Biochemist: Which surface of the bacterial ethanolamine utilization protein EutM does this 90-residue minibinder cover?

Target: MSKALGMIETRGLIASIEAADAMVKAADVTLVRQEKVDAALVTIVAEGDISAVKAAVEAGTEAANRFGLVVSHLIIPNPDAETKELILK

Starting binder: DNELLRRRLRQFFPKSEDKLFPIILRLREIADMIENGDDAKEILRKIEKLQKDIIKLFKPKPGDEEMQFLKEQLLHANDNNAEKLEKREQ

Here is the predicted structure of the unmutated complex.
């Protein structure tokens, strides 16, 4: 059973922290990565069932927008192993 | 509720969790006050005090890149609150 991935990219670390906190509170997801792309851009990745990931990304985006800017978000419903390896490396 | 946040900060910033946690709660309090329509003078006083406390608490030493980064990020978040208050007051 392949789990979905949900990703939120924020401008600002505090926005990413708030997104991560909201994601795990809103749904049964696991935070599997937090990566700083440069000083201002941070990506949070969560994993779980597709319905949980959708709820988490929605809640996380809302929370992040209180403290910064959501640059992008993405849900990959059924990532293959190579895709997961690239995202989670 | 606040324990989940503290656990995440410990996971990602084990050296700085004790300093980060109370500042993030204060950022949330200020954001909540802005959204609740609380008195602008009181909110501005809290924003200004938080700015001073961040600068005082996060004094990076040469080579402490994490501390400097965290200071900058916290000040930016506090500035975002100030901008939201200003827009609310227009």
């Amino acid at each position: 059973m392949s789990k979905a991935l949900g990703m939120i990219e924020t401008r600002g670390l505090i926005a990413s922290i708030e997104a991560a906190d909201a994601m795990v509170k809103a749904a049964d997801v696991t935070l599997v990565r937090q990566e700083k792309v440069d000083a201002a851009l941070v990506t949070i990745v969560a994993e779980g069932d597709i319905s949980a990931v959708k709820a988490a990304v929605e809640a996380g985006t809302e929370a992040a927008n209180r403290f910064g800017l959501v640059v992008s978000h993405l849900i990959i419903p059924n990532p293959d192993a190579e895709t997961k390896e690239l995202i989670l490396k | 509720d606040n324990e989940l946040l503290r656990r995440r900060l410990r996971q990602f910033f084990p050296k700085s969790e004790d300093k980060l946690f109370p500042i993030i709660l204060r950022l949330r309090e200020i954001a909540d006050m802005i959204e609740n329509g609380d008195d602008a003078k009181e909110i501005l006083r809290k924003i200004e005090k938080l700015q001073k406390d961040i600068i005082k608490l996060f004094k990076p030493k040469p080579g402490d890149e994490e501390m400097q980064f965290l200071k900058e990020q916290l000040l930016h978040a506090n500035d975002n609150n100030a901008e939201k208050l200003e827009k609310r007051e227009q």

Structural biologist: A largely helical face and its neighboring strands and loops, where hydrophobic patches lie beside charged side chains. The structures and binding effects we discuss are all computed, not measured.

Biochemist: Judge the first binder mutation, R to K at position 28: does predicted binding drop?

Structural biologist: Yes, sharply. R28, in helix 2, lies against target E18 and F67 and forms salt bridges with E18 and D21, despite the target's positive K25 nearby. With lysine, no reliable complex emerges, suggesting that charge alone is insufficient.

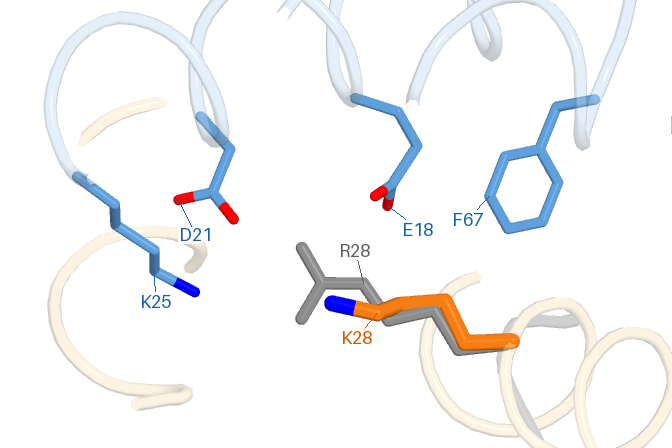
R to K at position 28, with the old side chain gray, the new one orange, and target E18, D21, K25 and F67 blue. Each close-up shows one of several predicted models, with close polar atoms joined by dashes; the discussion ignores those that don't recur across predictions.

Biochemist: Is R to M at position 28 expected to enhance or reduce affinity?

Structural biologist: Expected to reduce it greatly. Methionine is long but cannot form salt bridges, which may be why the binder has no clear placement.

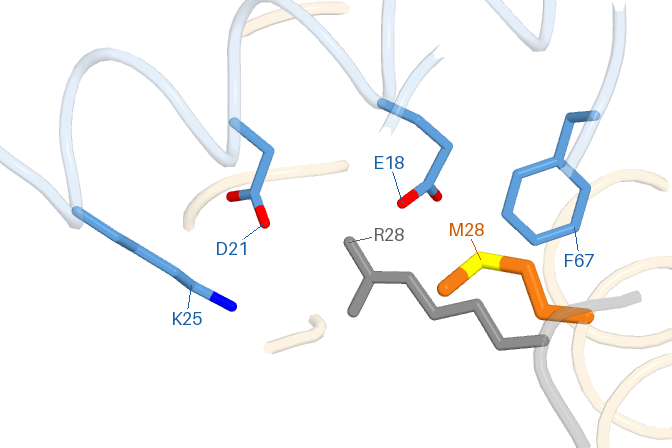
R to M at position 28, with target E18, D21, K25 and F67.

Biochemist: Is modelled binding enhanced by Q to I at position 73?

Structural biologist: No, much diminished. Q73, in helix 4, rests on target L13 and hydrogen-bonds to the backbone of L13 and A39. Isoleucine's side chain cannot make those bonds, and the docking becomes uncertain.

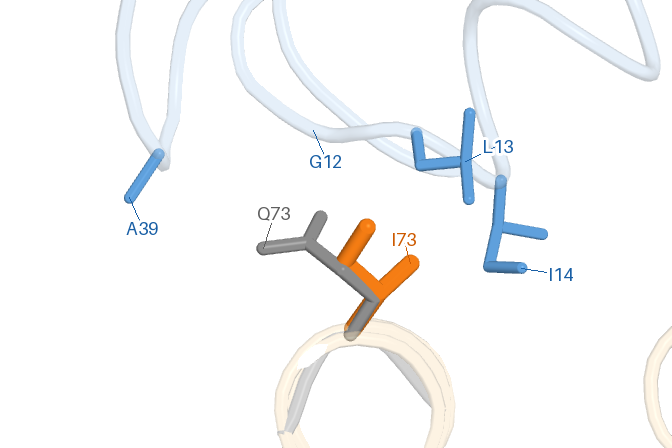
Q to I at position 73, overlaid on the earlier design's pose, with target G12, L13, I14 and A39.

Biochemist: Does predicted binding drop with A to Q at position 31?

Structural biologist: Yes, steeply. A31, in helix 2, sits against target F67. The variant finds no convincing fit, perhaps because a longer, polar side chain crowds that ring.

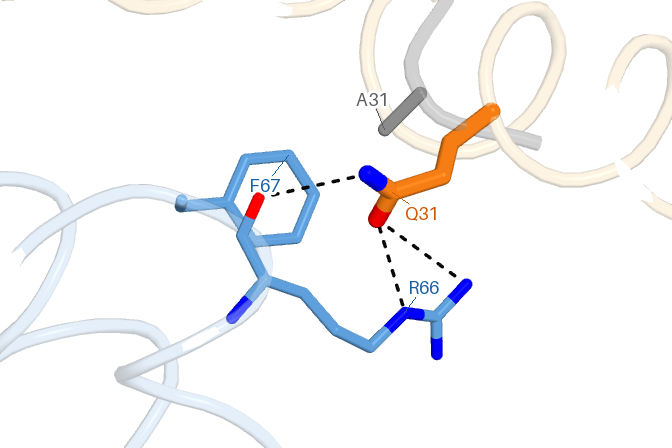
A to Q at position 31, beside target R66 and F67.

Biochemist: Should L to Y at position 4 raise or lower affinity?

Structural biologist: It is expected to lower it greatly. L4, in helix 1, leans on target K25. Tyrosine may be too bulky here, though there is no trustworthy arrangement to inspect.

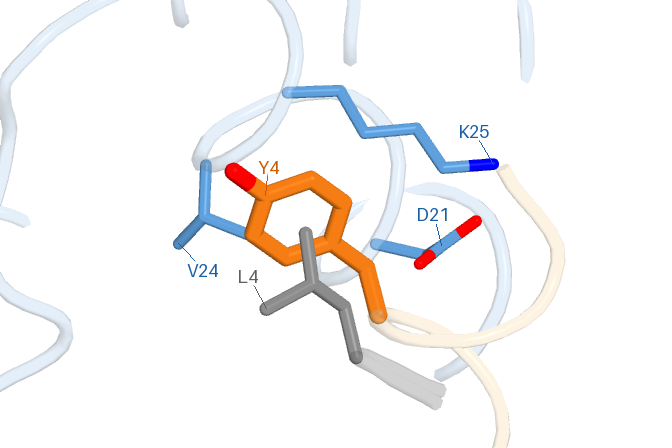
L to Y at position 4, near target D21, V24 and K25.

Biochemist: Does Q to W at position 73 enhance computed binding?

Structural biologist: No, it is severely diminished, and the placement is unresolved. Like isoleucine, tryptophan lacks glutamine's amide, so losing the bonds to the target backbone is a plausible shared cause.

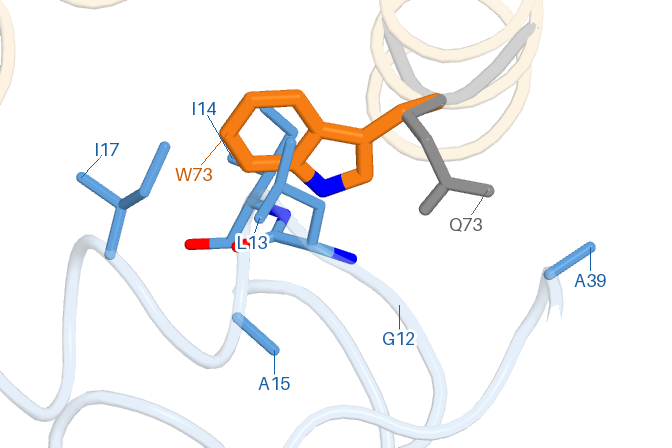
Q to W at position 73, overlaid on the earlier design's pose, with target residues including L13, I14 and A39.

Biochemist: Judge D to S at position 32: does predicted binding fall?

Structural biologist: Yes, a long way. D32, in helix 2, forms a salt bridge with target R66. Serine removes the charge, and no dependable binding mode remains.

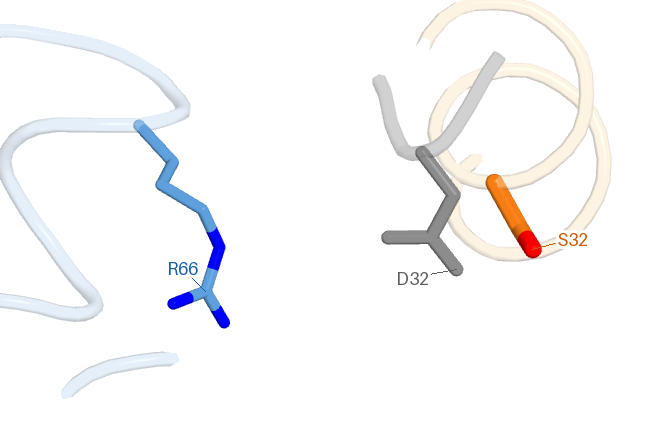
D to S at position 32, with target R66.

Biochemist: Is R to H at position 28 expected to be enhancing or reducing?

Structural biologist: Expected to be strongly reducing, with the complex poorly defined. Histidine is shorter and mostly neutral, probably a poor partner for target E18 and D21.

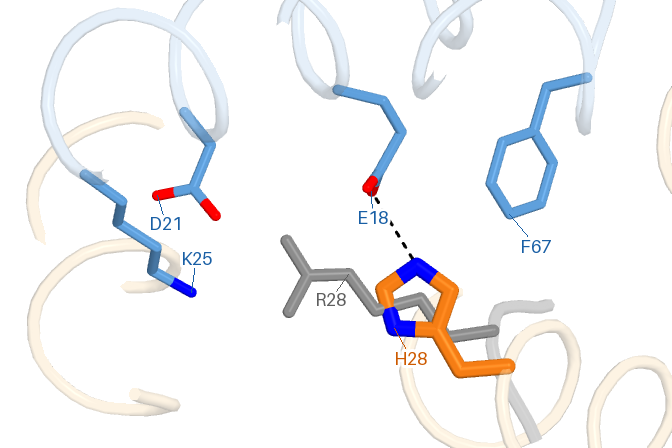
R to H at position 28, with target E18, D21, K25 and F67.

Biochemist: Is modelled binding enhanced by R to L at position 28?

Structural biologist: No, heavily diminished, and the binder's orientation is in doubt. Leucine offers hydrophobic surface but nothing to pair with those target acids.

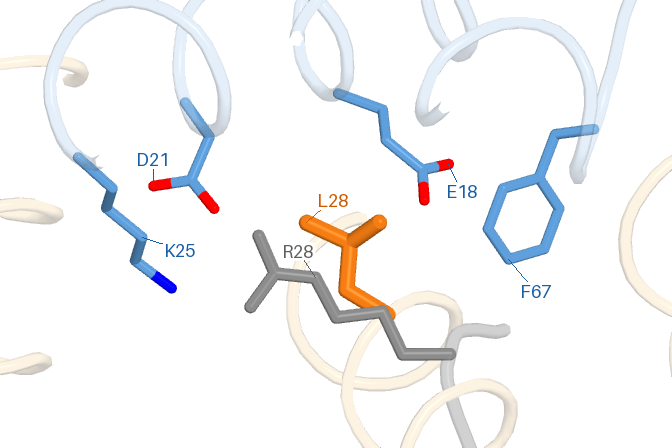
R to L at position 28, with target E18, D21, K25 and F67.

Biochemist: Does predicted binding drop with D to E at position 32?

Structural biologist: Yes, drastically. Glutamate keeps the charge that pairs with target R66, yet gives no reliable docking. Taken with serine, that suggests both length and charge matter. The starting design is still the running best.

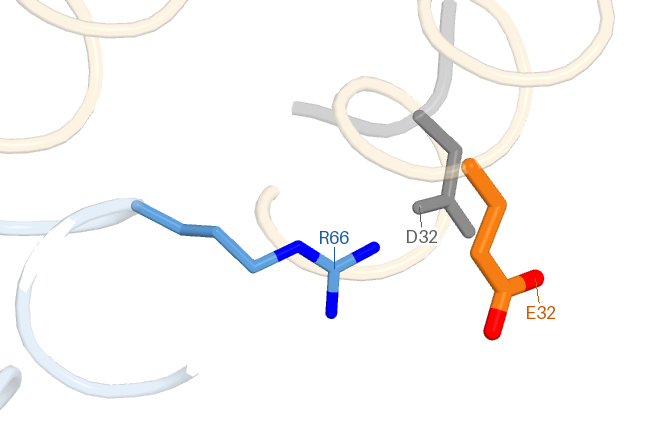
D to E at position 32, with target R66.

Biochemist: Is L to S at position 4 expected to enhance or reduce affinity?

Structural biologist: Expected to enhance it greatly. Serine keeps the contact with target K25 and adds a hydrogen bond to target D21. Along helix 1, binder R8 now meets target V24, binder Q11 hydrogen-bonds to the backbone of target L31, and binder F12 packs against that leucine. A small polar residue may let the helix settle where leucine or tyrosine cannot. This becomes the running best.

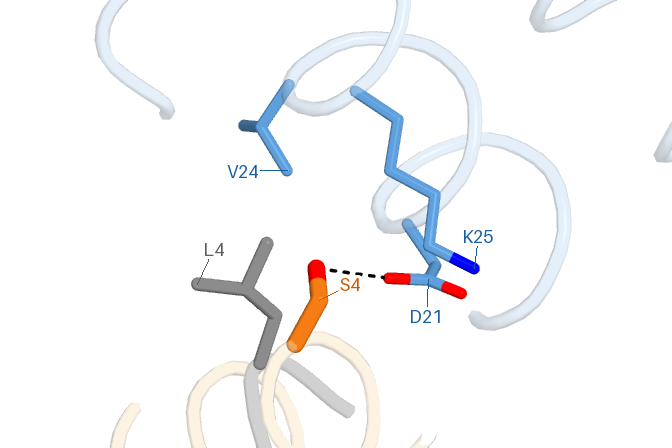
L to S at position 4, near target D21, V24 and K25.

Biochemist: On that background, does H to Y at position 76 enhance computed binding?

Structural biologist: Yes, it does. H76, in helix 4, has no consistent contact, whereas tyrosine lies against target R11 and G12. Binder L27 also reaches target I14, and binder N80 hydrogen-bonds to the backbone of target F67. In exchange, binder S4 leaves target K25, and binder F69 and Q73 lose target A39. The gains apparently outweigh the losses, and Y76 joins S4 in the running best.

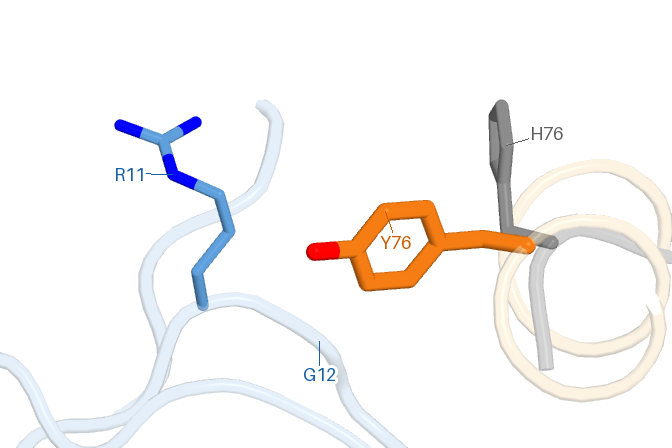
H to Y at position 76, with target R11 and G12.

Biochemist: Judge R to K at position 28 again in this round: does predicted binding drop?

Structural biologist: Yes, it drops. Lysine keeps the packing against target E18 and F67 and the salt bridge to E18, but loses the bridge to D21 and sits near the target's positive R66 instead of K25. Binder R8 picks up target A20, while binder F13 loses target I17 and Q34. Arginine's broad charged tip probably spans the acids better, and R28 stays.

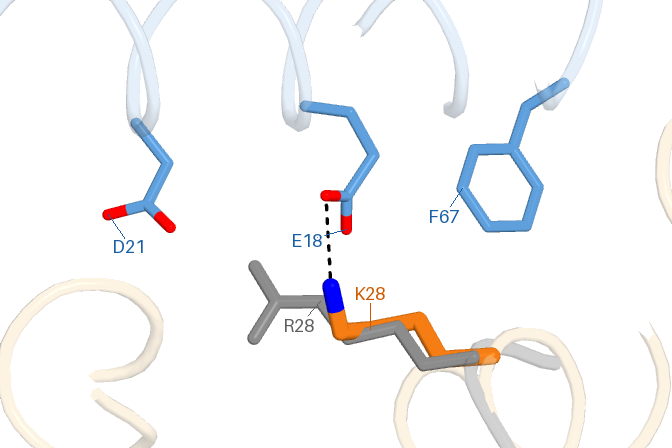
R to K at position 28, with target E18, D21 and F67.

Biochemist: Should R to I at position 8 raise or lower affinity?

Structural biologist: It is expected to raise it. In the running best, R8 in helix 1 touches target D21 without a salt bridge. Isoleucine keeps that contact and adds target A20 and L31, whose nonpolar side chains likely suit it better. I8 is carried forward.

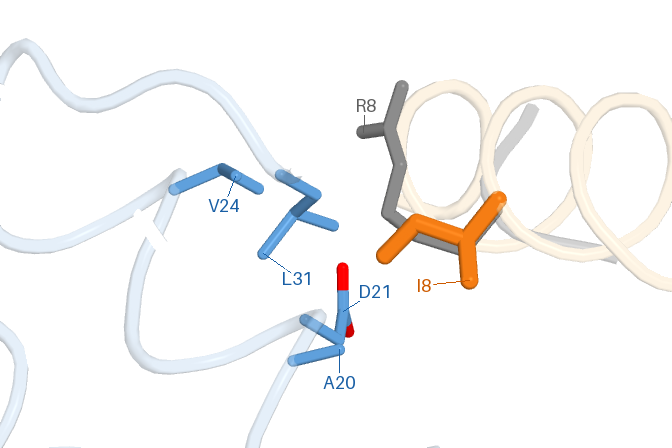
R to I at position 8, among target A20, D21, V24 and L31.

Biochemist: Is modelled binding enhanced by N to I at position 80?

Structural biologist: No, essentially unaltered. This helix 4 position trades its hydrogen bond to the backbone of target F67 for packing against that residue, which binder L27 and A77 now also touch. The exchange seems even, and the running best keeps N80.

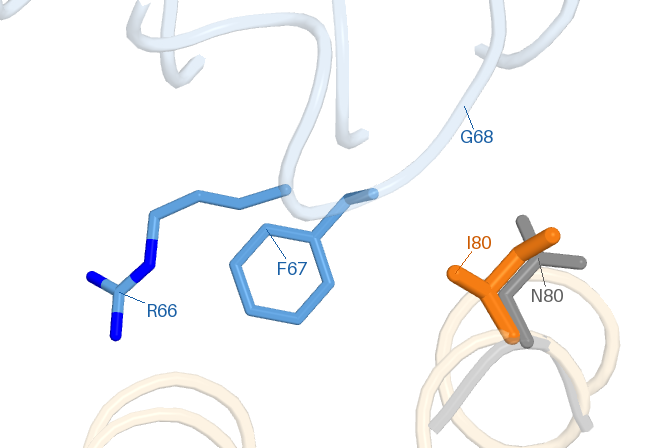
N to I at position 80, with target R66, F67 and G68.

Biochemist: Does predicted binding drop with E to D at position 35?

Structural biologist: No, it holds about steady. Either acid forms a salt bridge from helix 2 to target R66. Binder K84 loses its hydrogen bond to that arginine's backbone and sits near its like charge, with no evident net cost. E35 stays.

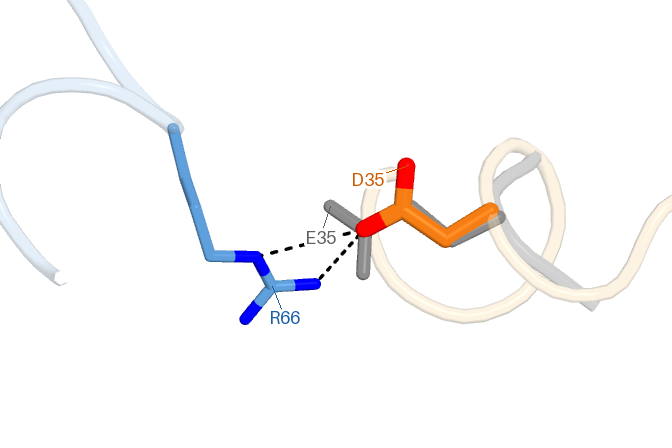
E to D at position 35, with target R66.

Biochemist: Which design is best overall?

Structural biologist: The one combining L to S at position 4, R to I at position 8 and H to Y at position 76. It is predicted to bind far better than the start, with a confidently modelled interface.

Its sequence: DNESLRRILRQFFPKSEDKLFPIILRLREIADMIENGDDAKEILRKIEKLQKDIIKLFKPKPGDEEMQFLKEQLLYANDNNAEKLEKREQ

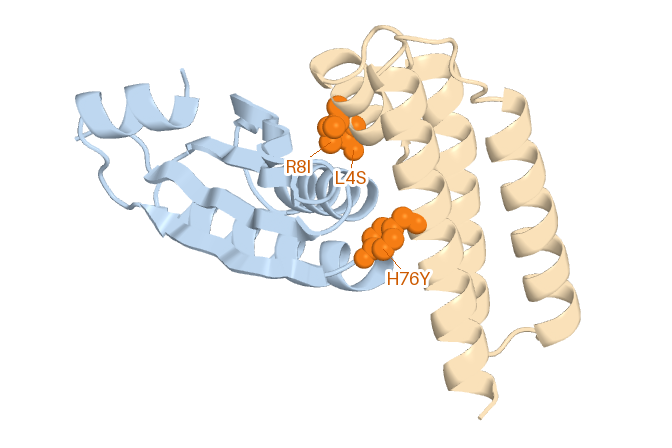
The final complex, with the target pale blue, the binder pale orange and side chains that differ from the start as orange spheres.

Biochemist: What does this target want from a binder?

Structural biologist: The predictions favor a small hydrogen-bonding residue at binder position 4 facing target D21, a branched hydrophobe at 8 against target A20 and L31, and tyrosine at 76 over target R11 and G12. They favor keeping arginine at 28 for target E18 and D21, alanine at 31 against target F67, aspartate at 32 for target R66, and glutamine at 73 for the target backbone. Positions 35 and 80 each tolerate the alternative tried.

They argue against bulk at 4 and against replacing R28, even with lysine. On the starting background, they also disfavor glutamine at 31, hydrophobes at 73, and serine or glutamate at 32.